# Designing a nanobody against a HicB family antitoxin

The target is a type II toxin-antitoxin system HicB family antitoxin from Chloroflexota.

Target sequence: MMNSAVALDEAVIPVTVDYLEQDRVYKVSCPMLPGCHAWGRTLDAAIQAMPDNVRAMIAARLANGSPVPTSLAHLRADTRLVIRVVPA

Starting nanobody, numbered sequentially: QVQLQESGGGLVQAGGSLRLSCAASGSTSLILAMGWYRQAPGKEREFVATITKPGELFYADSVKGRFTISRDNAKNTVYLQMNSLKPEDTAVYYCAVIALSRSRSEGFKRYWGQGTQVTVSS

This is the structural model for those sequences.
């Protein structure tokens, strides 16, 4: 759904990328949420899976009382997660 | 919008085992995590275990090595295998689901099952 021109409804999620040569898959990881990963046969596939995995990890941390970074604690269902690859 | 049906509780002797089940129905495509909490008499409800949509597992320290959470995605069902049960595991166990909210003002919504009693006798 479209955001208004005045309100940004996006959150930037930094990820690092590893290529697992033996398995021939890409693995992306979110440094802000240790343990949050996605895999794919292509980098694009791994990146595209990451928004759901980020939300699932936030849900798990809310469930068990673990810390959630403040910028991620208030994500709305309609906030677009923008995946940004960063150096490891 | 998510309904939870629990089963598997009961009375068991210390050292014994039980397996809890919780089936989810309704708006299950929005589910991000399914898990278990417990509440003993006079205590606050505490986290036991959760499994996330991509399959990562989380346990409370008090149950690690004794309890195993698993799921059957085709049935939208989560299980809690409880081994080596102790009297201090006695509690009402609640299935819980965290899902995306359709509300623009909320990101996550939690749903609870009815609870099932687990009693571990010495």

All structures and binding outcomes here are computed, with no laboratory measurement behind them.

## Variant 1

Q: Would R to Y at position 102 and R to S at 104, both in the nanobody's CDR3, disrupt binding?

A: No, predicted binding improves greatly. The starting design has no reliable docked position; now Y102 rests against target A77, while S104 makes no lasting contact. An aromatic ring plausibly suits that small nonpolar residue, though the substitutions are not separated. This variant becomes the reference, the best design so far.

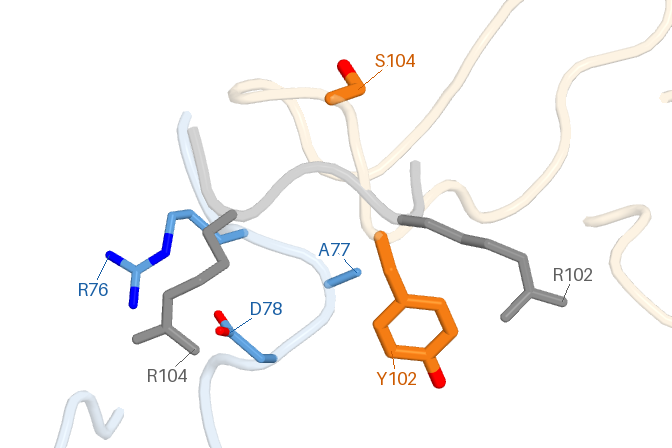
R to Y at 102 and R to S at 104 near target R76, A77 and D78, with old side chains gray, new ones orange and target residues blue. Each close-up shows one of several predicted models, with close polar atoms joined by dashes; some don't hold up in repeat predictions, and the text doesn't count them.

## Variant 2

Q: Verdict on L to R at position 30, E to N at 56, S to G at 101 and Y to R at 102?

A: Strongly detrimental in the prediction. Restoring arginine at 102 forfeits the packing on target A77, which binder R30 and G101 only graze. N56 merely brushes target M57. Losing the ring is a likely cause, though not isolated.

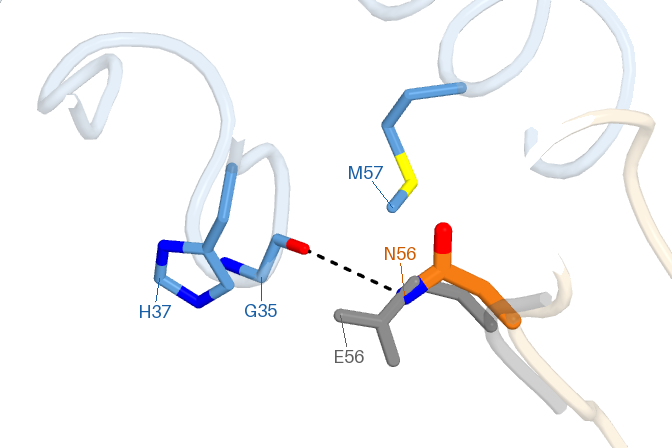
E to N at 56 near target G35, H37 and M57.

## Variant 3

Q: Is the variant with K to E at position 53, E to N at 56, G to V at 107 and R to T at 110 a downgrade?

A: Yes, a large predicted downgrade, with no dependable binding mode. In the reference, K53 forms a salt bridge with target D52, which glutamate would probably repel. Valine may also crowd target L75 to A77, beside binder G107.

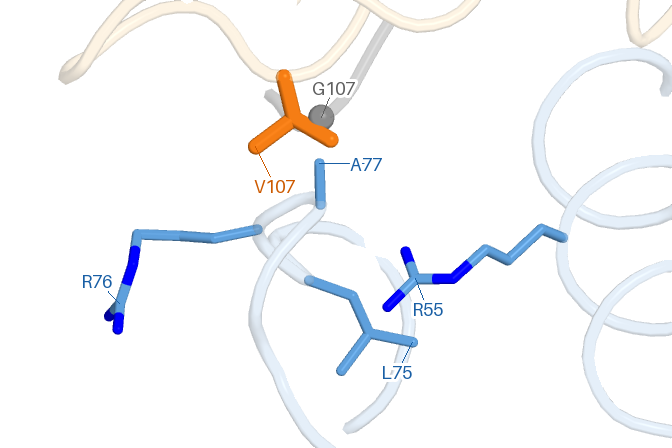
Overlay of G to V at 107 near target R55, L75, R76 and A77.

## Variant 4

Q: Do S to R at position 104 and S to D at 105 make a poorer binder?

A: No, an equivalent one by prediction, so the reference stays. R104 brushes target R76, and D105 grazes target H74. Binder S101 gains a backbone hydrogen bond with target A77, perhaps offsetting packing lost on target N53 and A56.

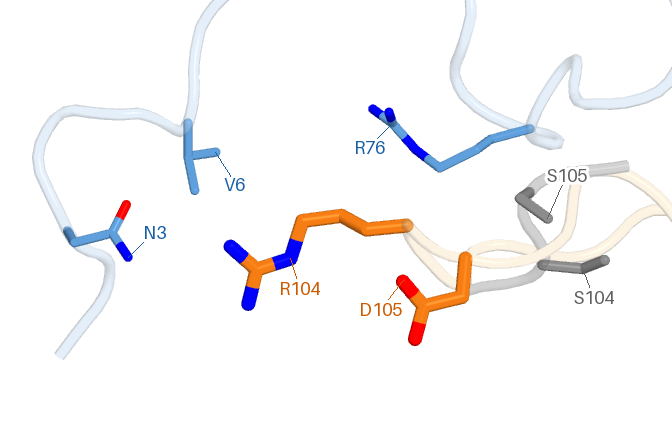
Overlay of S to R at 104 and S to D at 105 near target N3, V6 and R76.

## Variant 5

Q: Do T to W at position 52, S to I at 105, E to M at 106 and R to L at 110 help or harm?

A: They harm predicted binding severely, leaving no trustworthy placement. In the reference, CDR2's T52 sits against helical target A56, where tryptophan may not fit. The other three positions make only slight contacts.

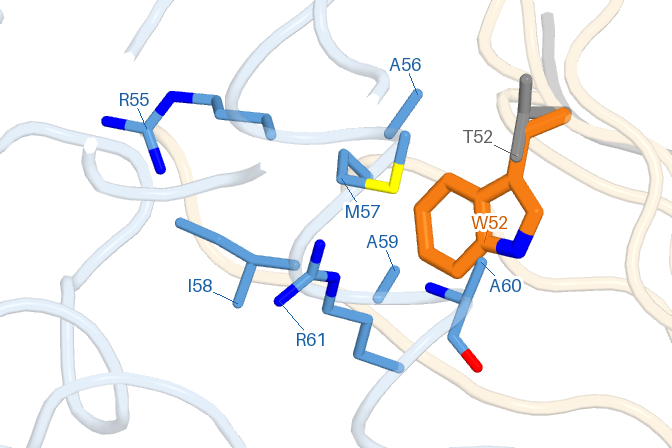
Overlay of T to W at 52 beside target R55 to R61.

## Variant 6

Q: What do T to S at position 52 and S to D at 105 do to the complex?

A: They weaken it sharply in the model, and docking becomes uncertain. Serine lacks a methyl group that may help T52 pack on target A56. D105 was tolerated alongside R104 in variant 4, so context may matter.

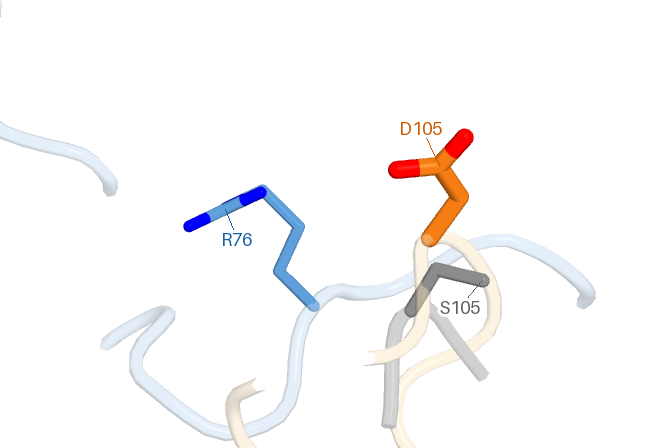
S to D at 105 near target R76.

## Variant 7

Q: Would L to V at position 32 and L to F at 100 disrupt binding?

A: Yes, predicted binding falls steeply, and no convincing complex emerges. In the reference, CDR1's L32 lies against target R55, A56 and A59, and L100 against target R55 and A77. Both replacements remain hydrophobic, suggesting that shape matters at one or both sites.

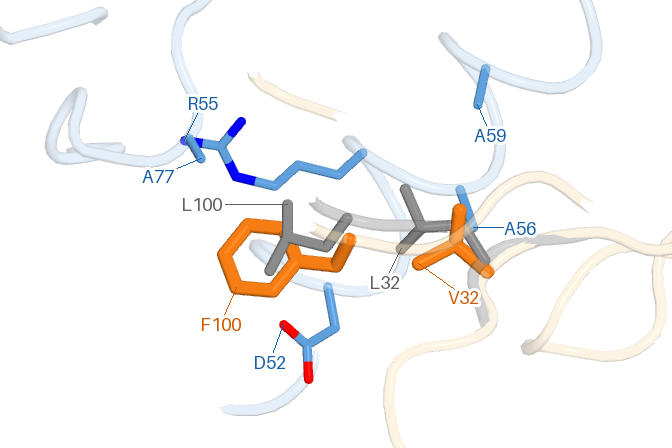
Overlay of L to V at 32 and L to F at 100 near target D52, R55, A56, A59 and A77.

## Variant 8

Q: Verdict on L to Q at position 32, K to Y at 53, P to T at 54 and G to M at 107?

A: Detrimental, the model says. Of leucine's target partners, Q32 keeps only A59. Y53 gives up the salt bridge, and T54 loses target N53. M107 gains packing on target I58 and A73 to L75, apparently too little to compensate.

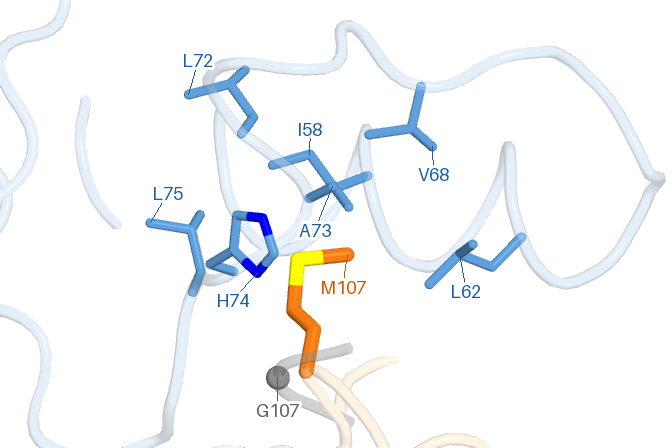
Overlay of G to M at 107 near target I58, L62, V68 and L72 to L75.

## Variant 9

Q: Should A to L at position 33, E to D at 56, Y to F at 102 and S to R at 104 count as a downgrade?

A: No, the prediction is a lateral move, and the reference stands. L33 reaches target A59, A60 and A63, while neighboring L32 loses target A56. F102 packs on target A77 and D78, suggesting that tyrosine's hydroxyl is dispensable. D56 and R104 make little or no contact.

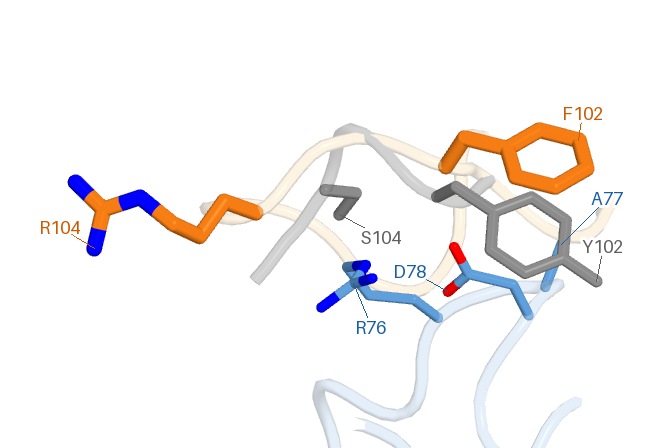
Overlay of Y to F at 102 and S to R at 104 near target R76, A77 and D78.

## Variant 10

Q: Is the variant with G to R at position 107 and R to K at 110 a poorer binder?

A: Yes, far poorer by prediction, with no settled placement. Arginine at 107 would bring bulk and positive charge near target R76. Lysine retains the charge at 110, near target L62 and A63, but has less reach. Either could be responsible.

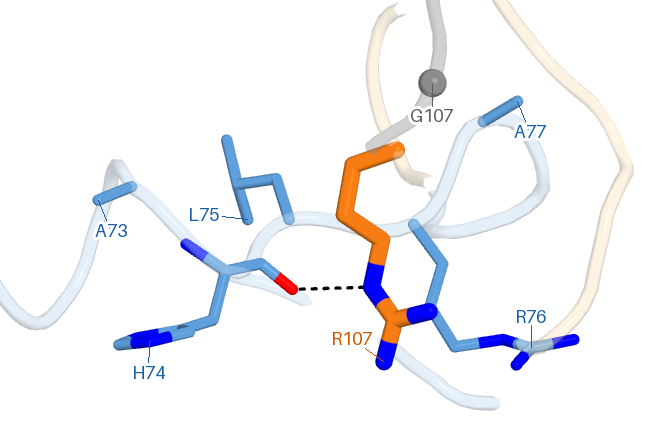
G to R at 107 near target A73 to A77.

## Variant 11

Q: Tell me plainly: do E to D at position 56 and E to P at 106 help or harm?

A: They help predicted binding greatly, making this the new reference. E106 only skimmed target L75, whereas P106 packs on target H74 and may stiffen CDR3. Binder T50 also gains packing on target A60. D56 remains peripheral and appeared in neutral variant 9, so proline is the likelier contributor.

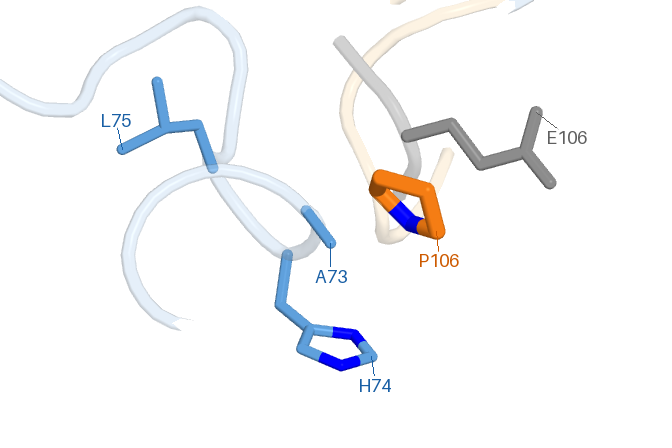
E to P at 106 near target A73, H74 and L75.

## Variant 12

Q: What do A to V at position 33, T to S at 52, S to R at 104 and P to S at 106 do to the complex?

A: They strengthen the modelled complex, and all four carry forward into the reference. V33 packs on target A59 and A60, filling space alanine left open. R104 makes a backbone hydrogen bond to target R76, and binder F108 gains target A59. These gains seem to outweigh lighter contacts at 52 and 106 and packing lost by framework F47 and T50.

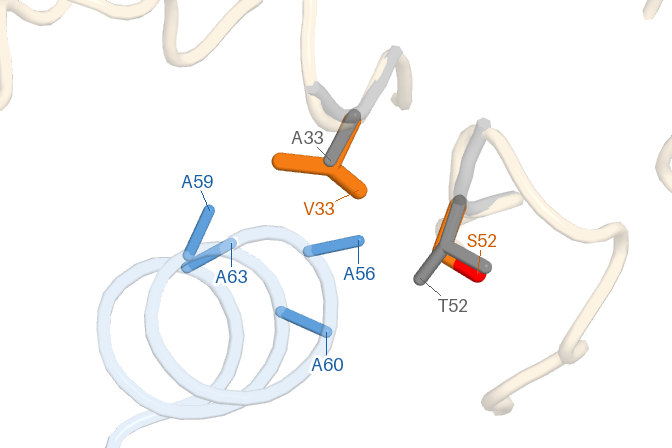
A to V at 33 and T to S at 52 near target A56, A59, A60 and A63.

## Variant 13

Q: Would P to N at position 54, F to M at 58, I to L at 98 and G to L at 107 disrupt binding?

A: Yes, predicted binding drops sharply, with no reliable docking. In the reference, P54, F58 and I98 all pack along the target helix, and G107 forms a backbone hydrogen bond with target L75. With so much altered, no single cause stands out.

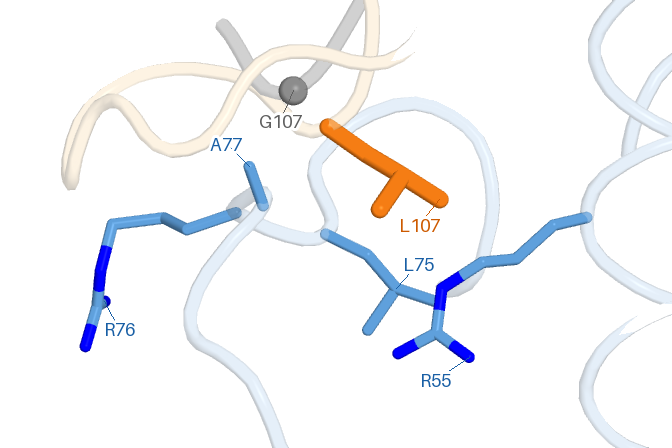
G to L at 107 near target R55, L75, R76 and A77.

## Variant 14

Q: Verdict on L to F at position 32 and F to L at 58?

A: Highly detrimental, as computed. F32 trades target A59 for D52, and L58 leaves target M57 and A60 for N64. Binder K53 regains its salt bridge, but G107 loses its backbone bond, suggesting a shifted fit.

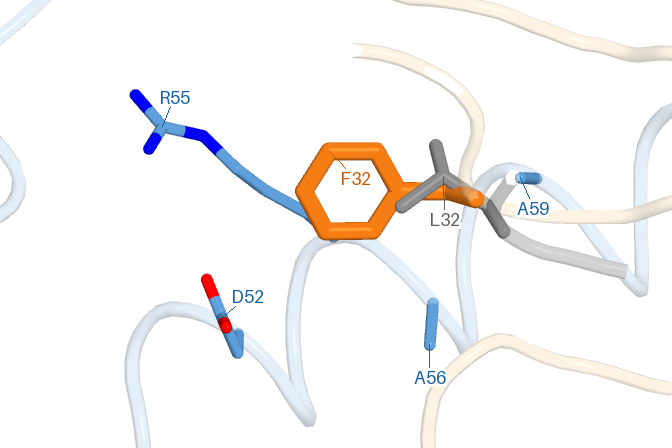
L to F at 32 near target D52, R55, A56 and A59.

## Variant 15

Q: Are L to Y at position 32, V to Y at 33, S to L at 52 and F to K at 108 a downgrade?

A: Yes, a major predicted downgrade, without a credible docked position. Three larger side chains probably crowd the target helix around A56 and A59. Lysine also puts a charge where F108 covered nonpolar target I58, A59 and L62.

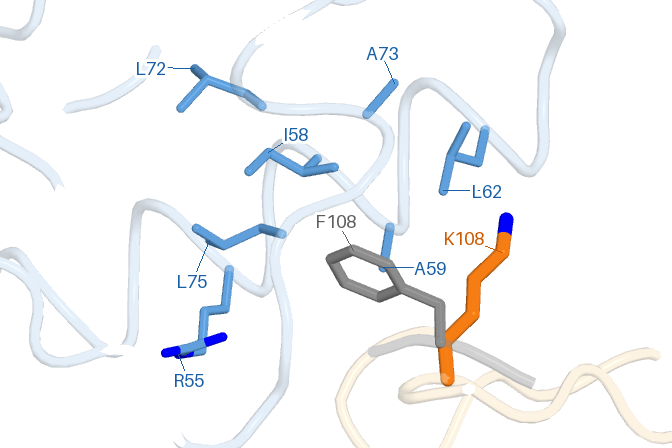
Overlay of F to K at 108 near target R55, I58, A59, L62, L72, A73 and L75.

## Variant 16

Q: Do F to W at position 108 and R to H at 110 make a poorer binder?

A: Yes, much poorer in the prediction. W108 adds packing on target R55 and L75 and a hydrogen bond to target A73's backbone. However, H110 loses arginine's bond to the backbone of target L62, and G107 loses its bond with target L75. Those bonds may matter more than extra packing.

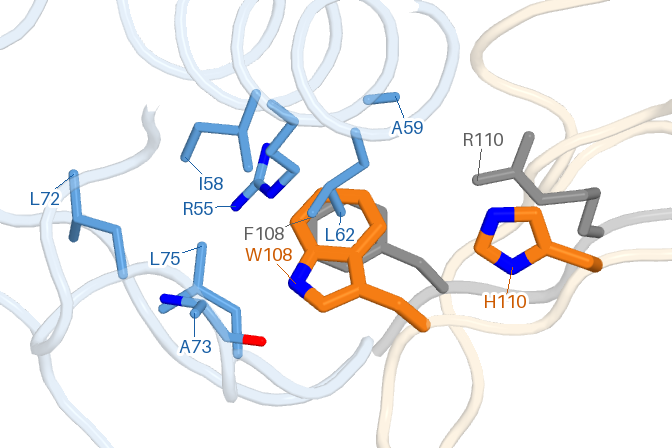
F to W at 108 and R to H at 110 near target R55, I58, A59, L62, L72, A73 and L75.

## Variant 17

Q: Do S to H at position 52 and K to R at 53 help or harm?

A: They harm predicted binding greatly. H52 packs on target A56 and R53 hydrogen-bonds to target N53. Yet binder L32 and P54 both lose target A56, and P54 loses target N53, suggesting that the larger residues displace their neighbors.

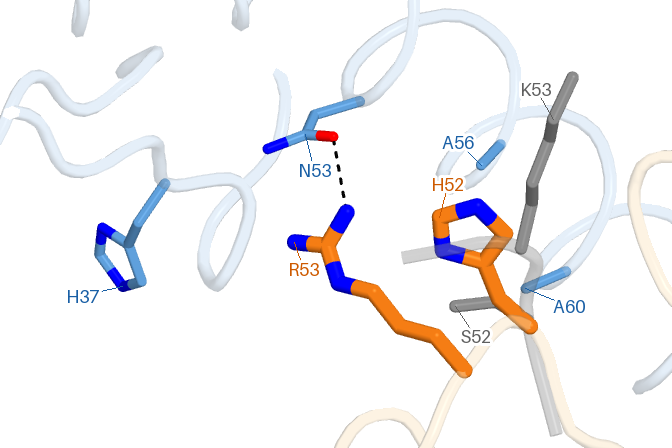
S to H at 52 and K to R at 53 near target H37, N53, A56 and A60.

## What the target wants

Variant 12 is the best design overall, predicted to bind far better than the start: QVQLQESGGGLVQAGGSLRLSCAASGSTSLILVMGWYRQAPGKEREFVATISKPGDLFYADSVKGRFTISRDNAKNTVYLQMNSLKPEDTAVYYCAVIALSYSRSSGFKRYWGQGTQVTVSS

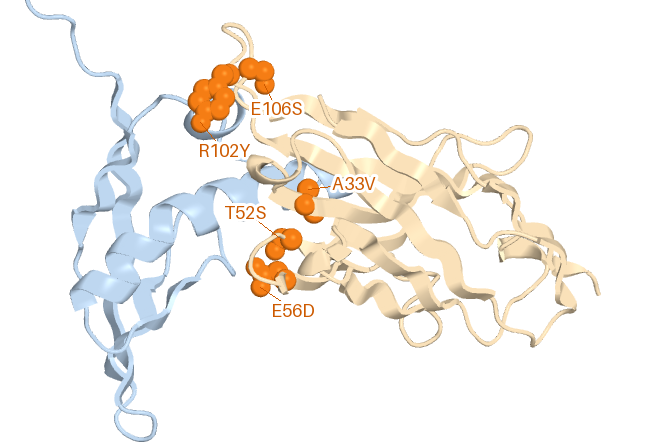
The whole final complex, with the target pale blue, the binder pale orange and side chains that differ from the start as orange spheres.

The predictions favor close nonpolar packing along the target's alanine-rich helix. Binder L32 and V33 cover target R55, A56, A59 and A60. Binder P54 and F58 meet target N53, A56, M57 and A60, while I98 and F108 cover target I58, A59, L62 and A63. At the helix's end, binder F47 rests on target N64, and Y37 and R110 hydrogen-bond to the target backbone.

Along the target loop from L75 to A77, the predictions favor backbone hydrogen bonds from binder G107 and R104, with L100 and an aromatic residue at 102 against target A77.

The changes to avoid are bulk at binder position 52 and replacement of L32, F58, G107, F108 or R110. Every variant doing so fares worse in the predictions, although each carries several substitutions, so individual blame remains uncertain.